Side-chain changes in a nanobody against a Flammeovirga mRNA interferase

An isoleucine in a surface loop, with a lysine beside it, marks this site on an mRNA interferase from Flammeovirga. The binder is a nanobody with three recognition loops, CDR1 to CDR3. Every structure and outcome here is computed, and none rests on a binding measurement.

Target, possibly one domain of the protein: MKRGEIWLIDFDPSRGKEQKKVRPALIIGSDHLNGLPIRIILPITGTQRITHVAITASQDNGLIKDSFIDTVQIKSFSNERLIKKMGVIDNMTFAKVLAKVSHNLGLN

Starting nanobody: QVQLQESGGGLVQAGGSLRLSCAASGITERLPPAAWYRQTPGKQRERIAIIQRNGKTLYVDSVKGRFTISRDDAKNTMYLQMNSLIPEDTAVYYCNLIEDDGDLLTFFWGRGTQVTVSS

Backbone model:
């Protein structure tokens, strides 16, 4: 579970194991934190908003459809909630995401 | 309950063709995204093709130009046409259906069909 990877996250672990409803998420946390049992992520959604970065579905990123990365809802999730790797974000889109996060946090 | 059944696998010589079929029942939405995966021993399943709700298709580079994903909505059946087969295409092929409620995804899998390509 490394920075720049896109993973399916377990939205409702109380449903049991038969058929899970999941949501894509982008890992943005630095890899030096990977010893922790959590990952810092951004949710990926189907809704366009001014605070979101567009991402085109590709075989490399594994997305099902063209989507939007929510750069405001920074979350930490337990590693147990990350179910399956979908793929890896392309460098250009990732740079846009990090720039937007930095701007949203007042770091630039 | 969504159920998927793959068929059309088998043994074929290199350079040959196969057409895989995936019959779906219990579908709750029209034209859901659908995909083909394959798995070789000791490796994780790899998505090799997807057909999106709008009909857009994506392929992994190793199958582009050789494989074609398609679907027949009237029969609730998805297909994978596999041309110019090579021994590296030997794998168990899985059909996958993705129900999407706009935010959350649910993945359904078939039981797989073996494809073996001899040199």
């Amino acid at each position: 579970m490394k920075r720049g990877e896109i993973w399916l996250i377990d939205f409702d672990p109380s449903r049991g194991k038969e058929q899970k409803k999941v949501r894509p998420a982008l890992i943005i946390g630095s890899d030096h934190l990977n010893g922790l049992p959590i990952r810092i992520i951004l949710p990926i959604t189907g809704t366009q908003r001014i605070t979101h970065v567009a991402i085109t579905a590709s075989q490399d990123n594994g997305l099902i459809k063209d989507s939007f990365i929510d750069t405001v809802q920074i979350k930490s999730f337990s590693n147990e909630r990350l179910i399956k790797k979908m793929g890896v974000i392309d460098n250009m889109t990732f740079a846009k995401v990090l720039a937007k996060v930095s701007h949203n946090l007042g770091l630039n | 309950q969504v159920q998927l059944q793959e068929s059309g696998g088998g043994l074929v010589q290199a350079g040959g063709s196969l057409r895989l079929s995936c019959a779906a029942s219990g579908i709750t939405e029209r034209l859901p995204p659908a995909a083909w995966y394959r798995q070789t021993p000791g490796k994780q399943r790899e998505r090799i093709a997807i057909i999106q709700r709008n009909g857009k298709t994506l392929y992994v580079d190793s199958v582009k130009g050789r494989f074609t994903i398609s679907r027949d909505d009237a029969k609730n059946t998805m297909y994978l046409q596999m041309n110019s087969l090579i021994p590296e295409d030997t794998a168990v092929y899985y059909c996958n259906l993705i129900e999407d409620d706009g935010d959350l995804l649910t993945f359904f899998w078939g039981r797989g069909t073996q494809v073996t390509v001899s040199s």

Numbering runs sequentially along each chain rather than by an antibody scheme. The isoleucine, target Ile64, initially meets nanobody Pro33, Ile50, Gln52, Ile98 and Phe107. All changes are in the nanobody, and each variant is built on and compared with the running best, at first the starting design.

1. What do p.Gln52Glu and p.Leu58Met in CDR2 do together with p.Leu105Trp in CDR3? Result: predicted affinity is far lower. Originally, Gln52 hydrogen-bonds to the backbone of target Ile64, Leu58 touches target Ala57 and Ser58, and Leu105 pairs backbones with target Val22 beside Pro24. The variant cannot be placed reliably. Glutamate lacks glutamine's hydrogen-bond donor and tryptophan is bulky, but neither can be singled out.

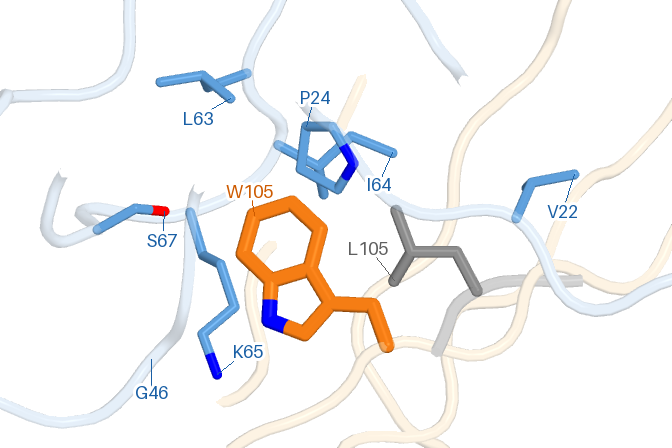
p.Leu105Trp near target Val22, Pro24 and Ile64, with the old side chain gray, the new one orange and target residues blue. Only one of the repeated predictions is pictured each time, with dashes for its possible hydrogen bonds; a bond that most other predictions lack is treated as absent in the text.

2. How does p.Pro33Trp in CDR1 fare with p.Asp103Gln in CDR3? Result: the variant is predicted to bind far worse. Pro33 rests against target Ile64 and Asp103 forms a salt bridge with target Arg23, whereas their replacements yield no dependable model. Crowding, lost charge or both could be responsible.

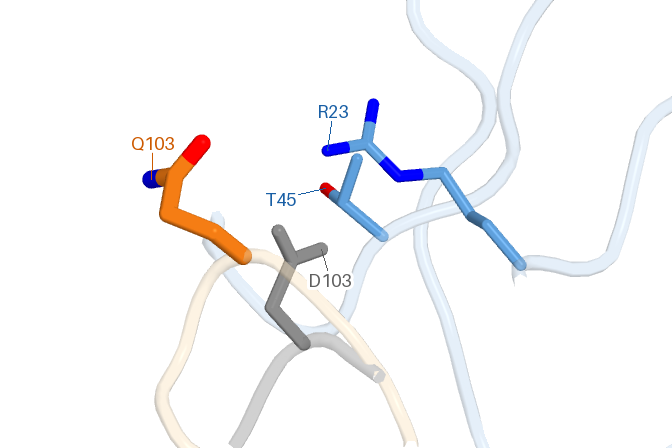
p.Asp103Gln with target Arg23 and Thr45.

3. What follows from p.Ile98Val and p.Leu105Tyr, both in CDR3? Result: predicted affinity increases. The smaller Val98 still reaches target Ile64. Tyr105 keeps the backbone pairing with target Val22 and the contact with Pro24, and now also lies against Val22, Ile64 and Lys65. Its broad ring plausibly covers this mostly nonpolar patch better, although valine may contribute. Both changes carry forward.

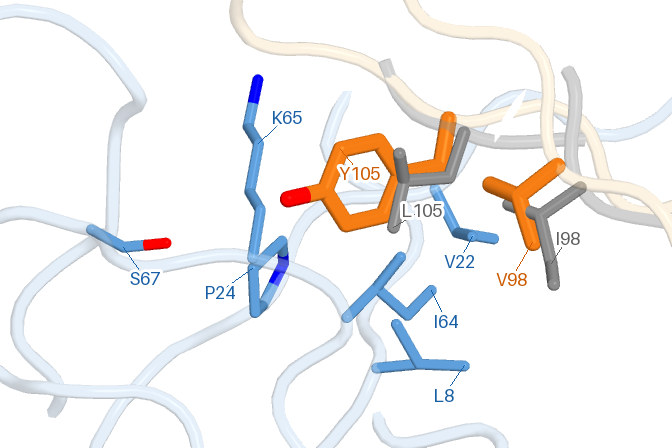
p.Leu105Tyr and p.Ile98Val among target Val22, Pro24, Ile64 and Lys65.

4. What happens with p.Gln52Leu, p.Leu58Phe and p.Tyr105Leu? Result: predicted affinity is lower. Leu52 trades a hydrogen bond to the backbone of target Ile64 for nonpolar contact. Phe58 extends beyond target Ala57 and Ser58 to Gln59. Leu105 keeps its backbone pairing but gives up packing against target Val22 and Lys65. The losses may outweigh the phenylalanine's longer reach.

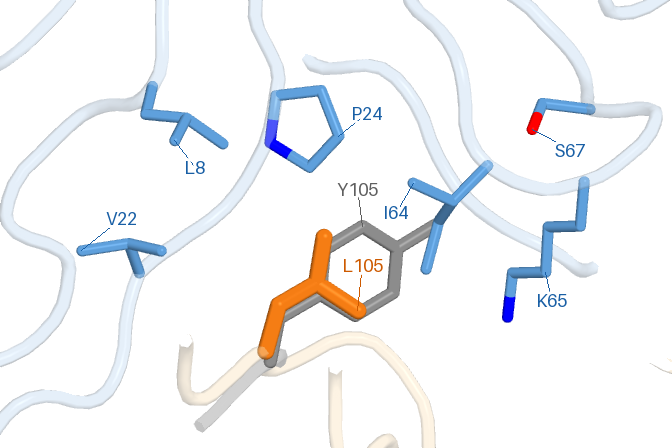
p.Tyr105Leu beside target Val22, Pro24, Ile64 and Lys65.

5. How do the CDR3 changes p.Asp101Leu and p.Leu104Ile affect the design? Result: it is predicted to bind better. Neither residue at 101 has a lasting target contact. In the running best, Leu104 touches target Lys21 and Arg23, while Ile104 touches Lys21 and Phe11, a natural nonpolar partner. Nanobody Lys56 and Asp103 gain salt bridges with target Asp66 and Lys65 respectively, as Pro33 and Phe107 leave target Ile64. The benefit may come from a resettled interface. Both changes are kept.

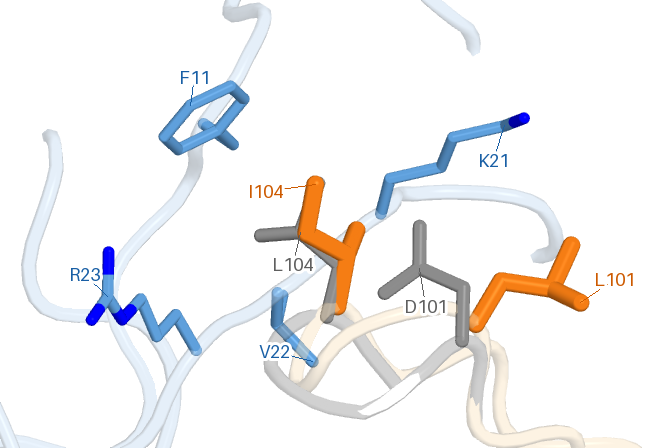
p.Leu104Ile and p.Asp101Leu with target Phe11, Lys21 and Arg23.

6. What is the effect of p.Asp103Leu, p.Tyr105Gln and p.Phe107Val in CDR3? Result: predicted affinity decreases sharply. By now Asp103 hydrogen-bonds to target Thr45 and the Gly46 backbone as well as pairing with Lys65. Tyr105 covers target Val22, Pro24 and Ile64, and Phe107 meets target Leu8 and Val22. The variant's position is uncertain, perhaps because it sheds a polar anchor and both rings at once.

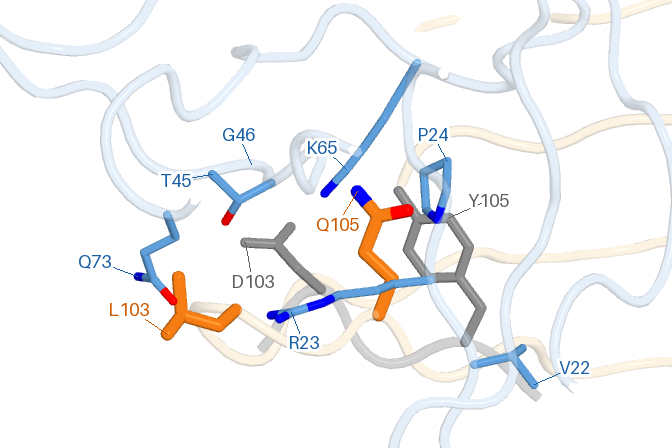
p.Tyr105Gln and p.Asp103Leu near target Val22, Pro24, Thr45 and Lys65.

7. What comes of p.Lys56Arg in CDR2 with p.Phe107Leu? Result: the variant is predicted to bind worse. Arg56 preserves the salt bridge with target Asp66 and adds a hydrogen bond to the Ala57 backbone. Leu107 retains target Leu8 but loses Val22. Nanobody Tyr37 and Gln52 also gain contacts, with target Lys84 and the Ile64 backbone respectively, so the missing ring is the likelier cost.

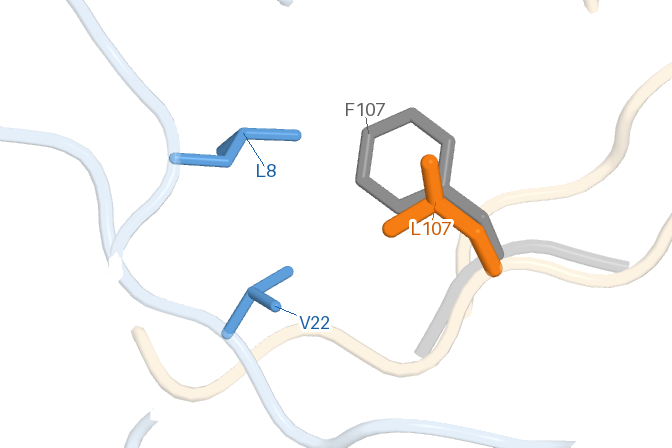
p.Phe107Leu with target Leu8 and Val22.

8. How does p.Glu29Ser in CDR1 combine with p.Gln52Leu? Result: predicted affinity decreases. Position 29 stays clear of the target, and Leu52 touches target Ile64, as Gln52 does in the running best. Nanobody Pro33 regains that isoleucine and nanobody Arg45 makes a backbone hydrogen bond to target Lys84. However, nanobody Lys56, Leu58 and Tyr105 lose their salt bridge to target Asp66, contact with Ala57 and packing against Val22, respectively. These indirect losses may explain the drop.

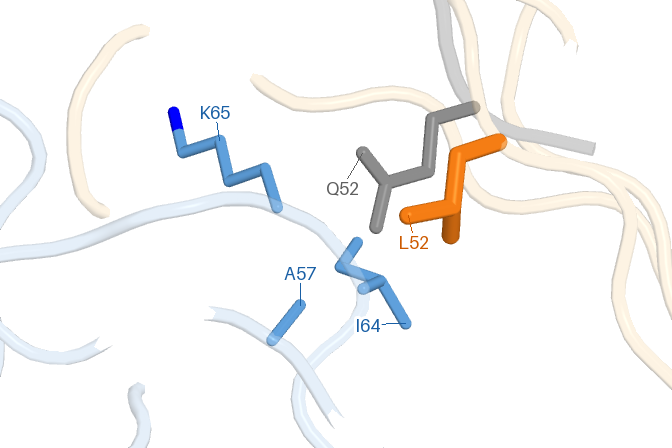
p.Gln52Leu near target Ala57, Ile64 and Lys65.

9. What do p.Asp100Trp, p.Ile104His and p.Tyr105His do to CDR3? Result: predicted affinity is much lower. The changes remove Asp100's salt bridge with target Lys65 and put more polar rings against the target's Phe11 and Val22 patches. No trustworthy arrangement emerges, so their separate effects are unknown.

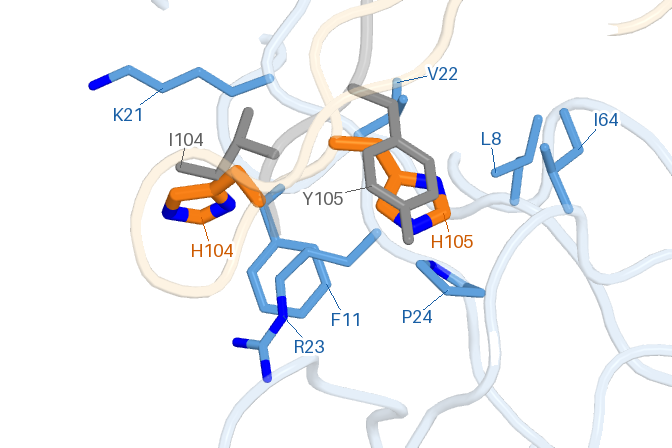
p.Tyr105His and p.Ile104His near target Phe11, Lys21, Val22 and Pro24.

10. How does p.Glu29Leu fare alongside p.Tyr105Leu? Result: the variant is predicted to bind much worse and has no reliable placement. Glu29 has no persistent target contact, which casts suspicion on losing Tyr105's cover of target Val22, Pro24 and Ile64. Yet Leu105 is accommodated in the starting design and variant 4, so position 29 or the other changes since then may also matter.

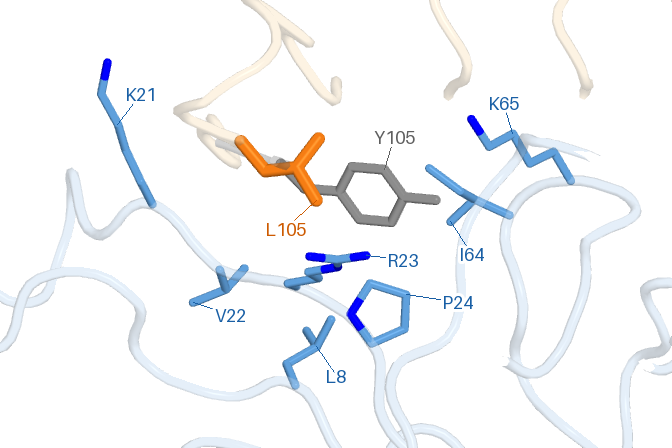
p.Tyr105Leu, overlaid on the earlier design's pose, near target Val22, Pro24 and Ile64.

11. What happens when p.Gln52Glu accompanies p.Val98Tyr? Result: predicted affinity decreases greatly. Both original residues lean on target Ile64, and the variant gives no credible complex. A charge beside this nonpolar side chain may be costly, as may a large ring in valine's space. Glu52 also appears in variant 1, but is never tested alone.

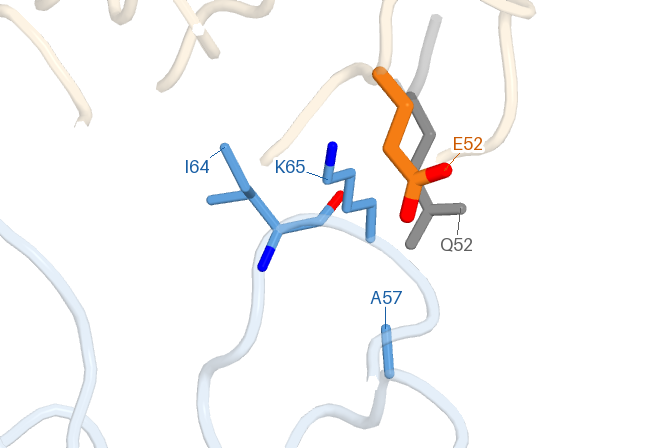
p.Gln52Glu with target Ala57, Ile64 and Lys65.

12. What follows from p.Ala34Met in CDR1 with p.Gln52Met and p.Lys56Arg? Result: predicted affinity is higher. Position 34 makes no sustained target contact either way. Met52 keeps target Ile64 and adds Ala57, while Arg56 again bonds to target Asp66 and the Ala57 backbone. Nanobody Pro33 returns to target Ile64. Flexible, unbranched methionine may fit here better than leucine, though credit cannot be divided. All three changes join the running best.

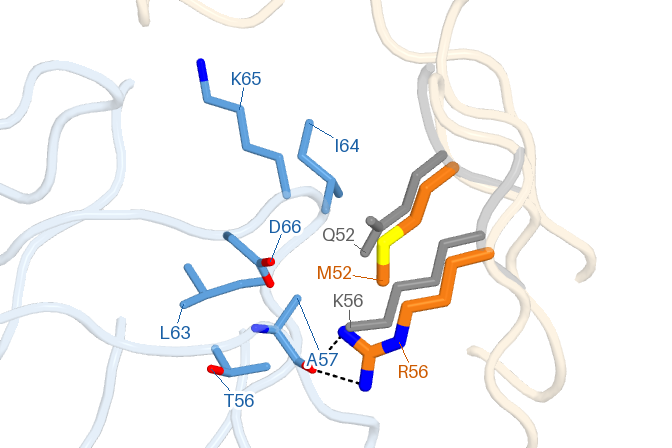
p.Gln52Met and p.Lys56Arg beside target Ala57, Ile64 and Asp66.

13. What is the effect of p.Asp103Ala with p.Tyr105Arg? Result: the variant is predicted to bind far worse, and its docking is unresolved. Alanine cannot reproduce Asp103's bonds to target Thr45, Gly46 and Lys65. Arginine replaces the ring over target Val22 and Pro24 with a positive charge, which nearby target Lys65 may repel.

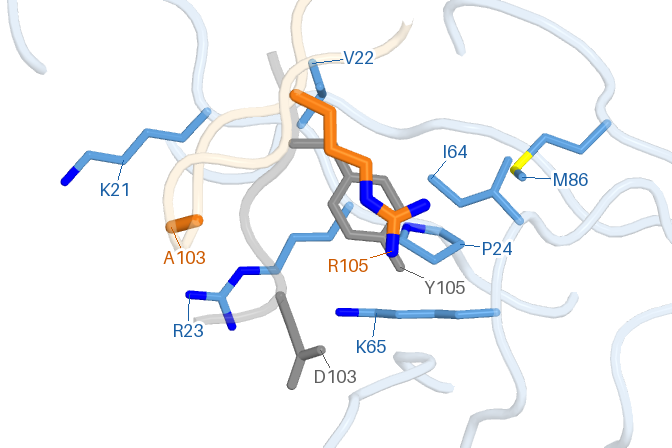
p.Tyr105Arg and p.Asp103Ala near target Val22, Arg23, Pro24 and Lys65.

14. How do p.Asp103Tyr and p.Tyr105His perform together? Result: predicted affinity is far lower. Tyr103 lies against target Thr45 and Gly46 without aspartate's hydrogen bonds or salt bridge. His105 holds the backbone pairing and still meets target Pro24 and Ile64, but no longer covers Val22. Nanobody Asp100 gains packing against target Lys65, apparently too little compensation.

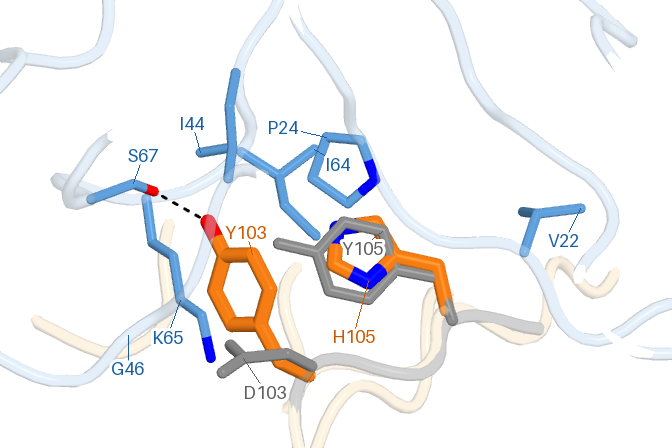
p.Asp103Tyr and p.Tyr105His with target Val22, Pro24, Gly46 and Lys65.

15. What comes of p.Asp100Asn with p.Tyr105Gln? Result: predicted affinity decreases steeply. Asn100 offers target Lys65 a hydrogen bond in place of a salt bridge, and nanobody Asp103 loses its own bridge to that lysine. Gln105 keeps the backbone pairing but packs only against target Ile64. Lost charge pairing and reduced nonpolar cover probably both count.

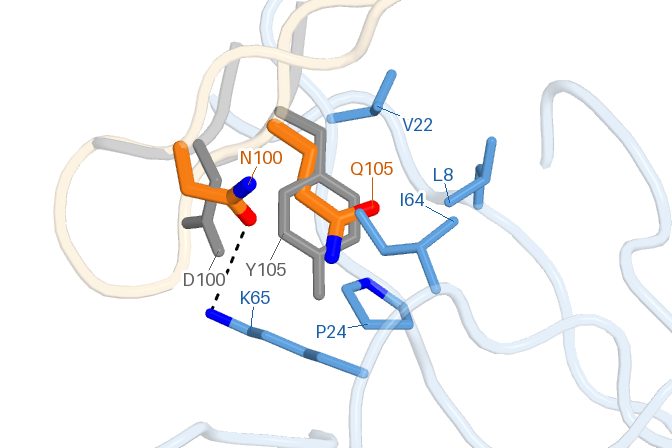
p.Tyr105Gln and p.Asp100Asn near target Val22, Pro24, Ile64 and Lys65.

16. How does p.Leu58Phe fare with p.Ile104Glu? Result: the variant is predicted to bind worse. Phe58 spreads from target Ser58 onto Ala57 and Gln59, and nanobody Met52 gains target Lys65. However, nanobody Arg47 and Arg56 lose hydrogen bonds to the backbones of target Leu63 and Ala57 respectively. Glu104 leaves target Phe11 and lies along Lys21 and Arg23 without a salt bridge, so its charge seemingly brings little.

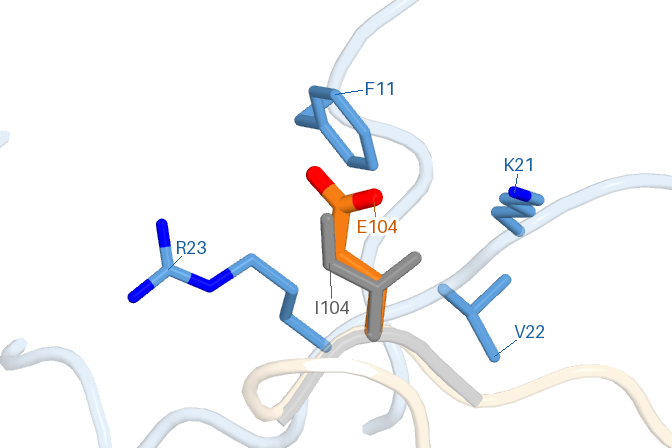
p.Ile104Glu among target Phe11, Lys21 and Arg23.

The best design overall is variant 12, which has a confidently modelled interface and is predicted to bind far better than the start. It carries p.Ala34Met, p.Gln52Met, p.Lys56Arg, p.Ile98Val, p.Asp101Leu, p.Leu104Ile and p.Leu105Tyr.

Its sequence: QVQLQESGGGLVQAGGSLRLSCAASGITERLPPMAWYRQTPGKQRERIAIIMRNGRTLYVDSVKGRFTISRDDAKNTMYLQMNSLIPEDTAVYYCNLVEDLGDIYTFFWGRGTQVTVSS

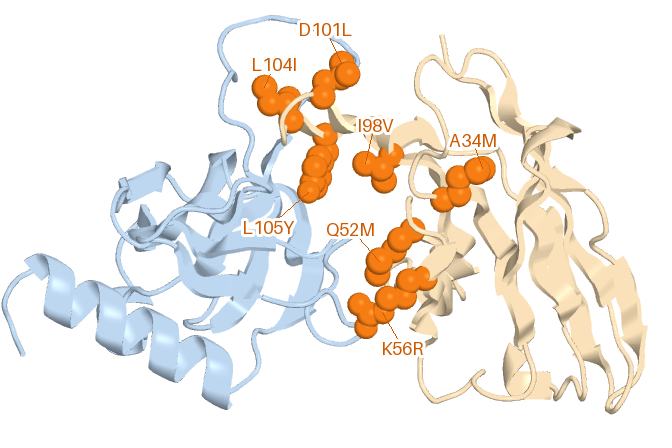
The whole final complex, with the target pale blue, the nanobody pale orange and side chains that differ from the start as orange spheres.

For this target, the predictions favor a nonpolar surround for Ile64, supplied by nanobody Pro33, Ile50, Met52, Val98 and Tyr105. They favor tyrosine at 105, pairing backbones with target Val22 and covering Pro24, phenylalanine at 107 over target Leu8 and Val22, and isoleucine at 104 against target Phe11. Charged partners complete the fit: aspartates at 100 and 103 for target Lys65, and a positive residue at 56 for target Asp66. Framework Arg47, never changed, hydrogen-bonds to target Gln59, Gly62 and Leu63.

The predictions disfavor variants that remove either aspartate, replace Tyr105, shrink Phe107, put bulky rings at 33, 58 or 98, make 104 polar, or place glutamate or leucine at 52. Because every variant combines changes, these preferences are inferred from patterns rather than established for single residues.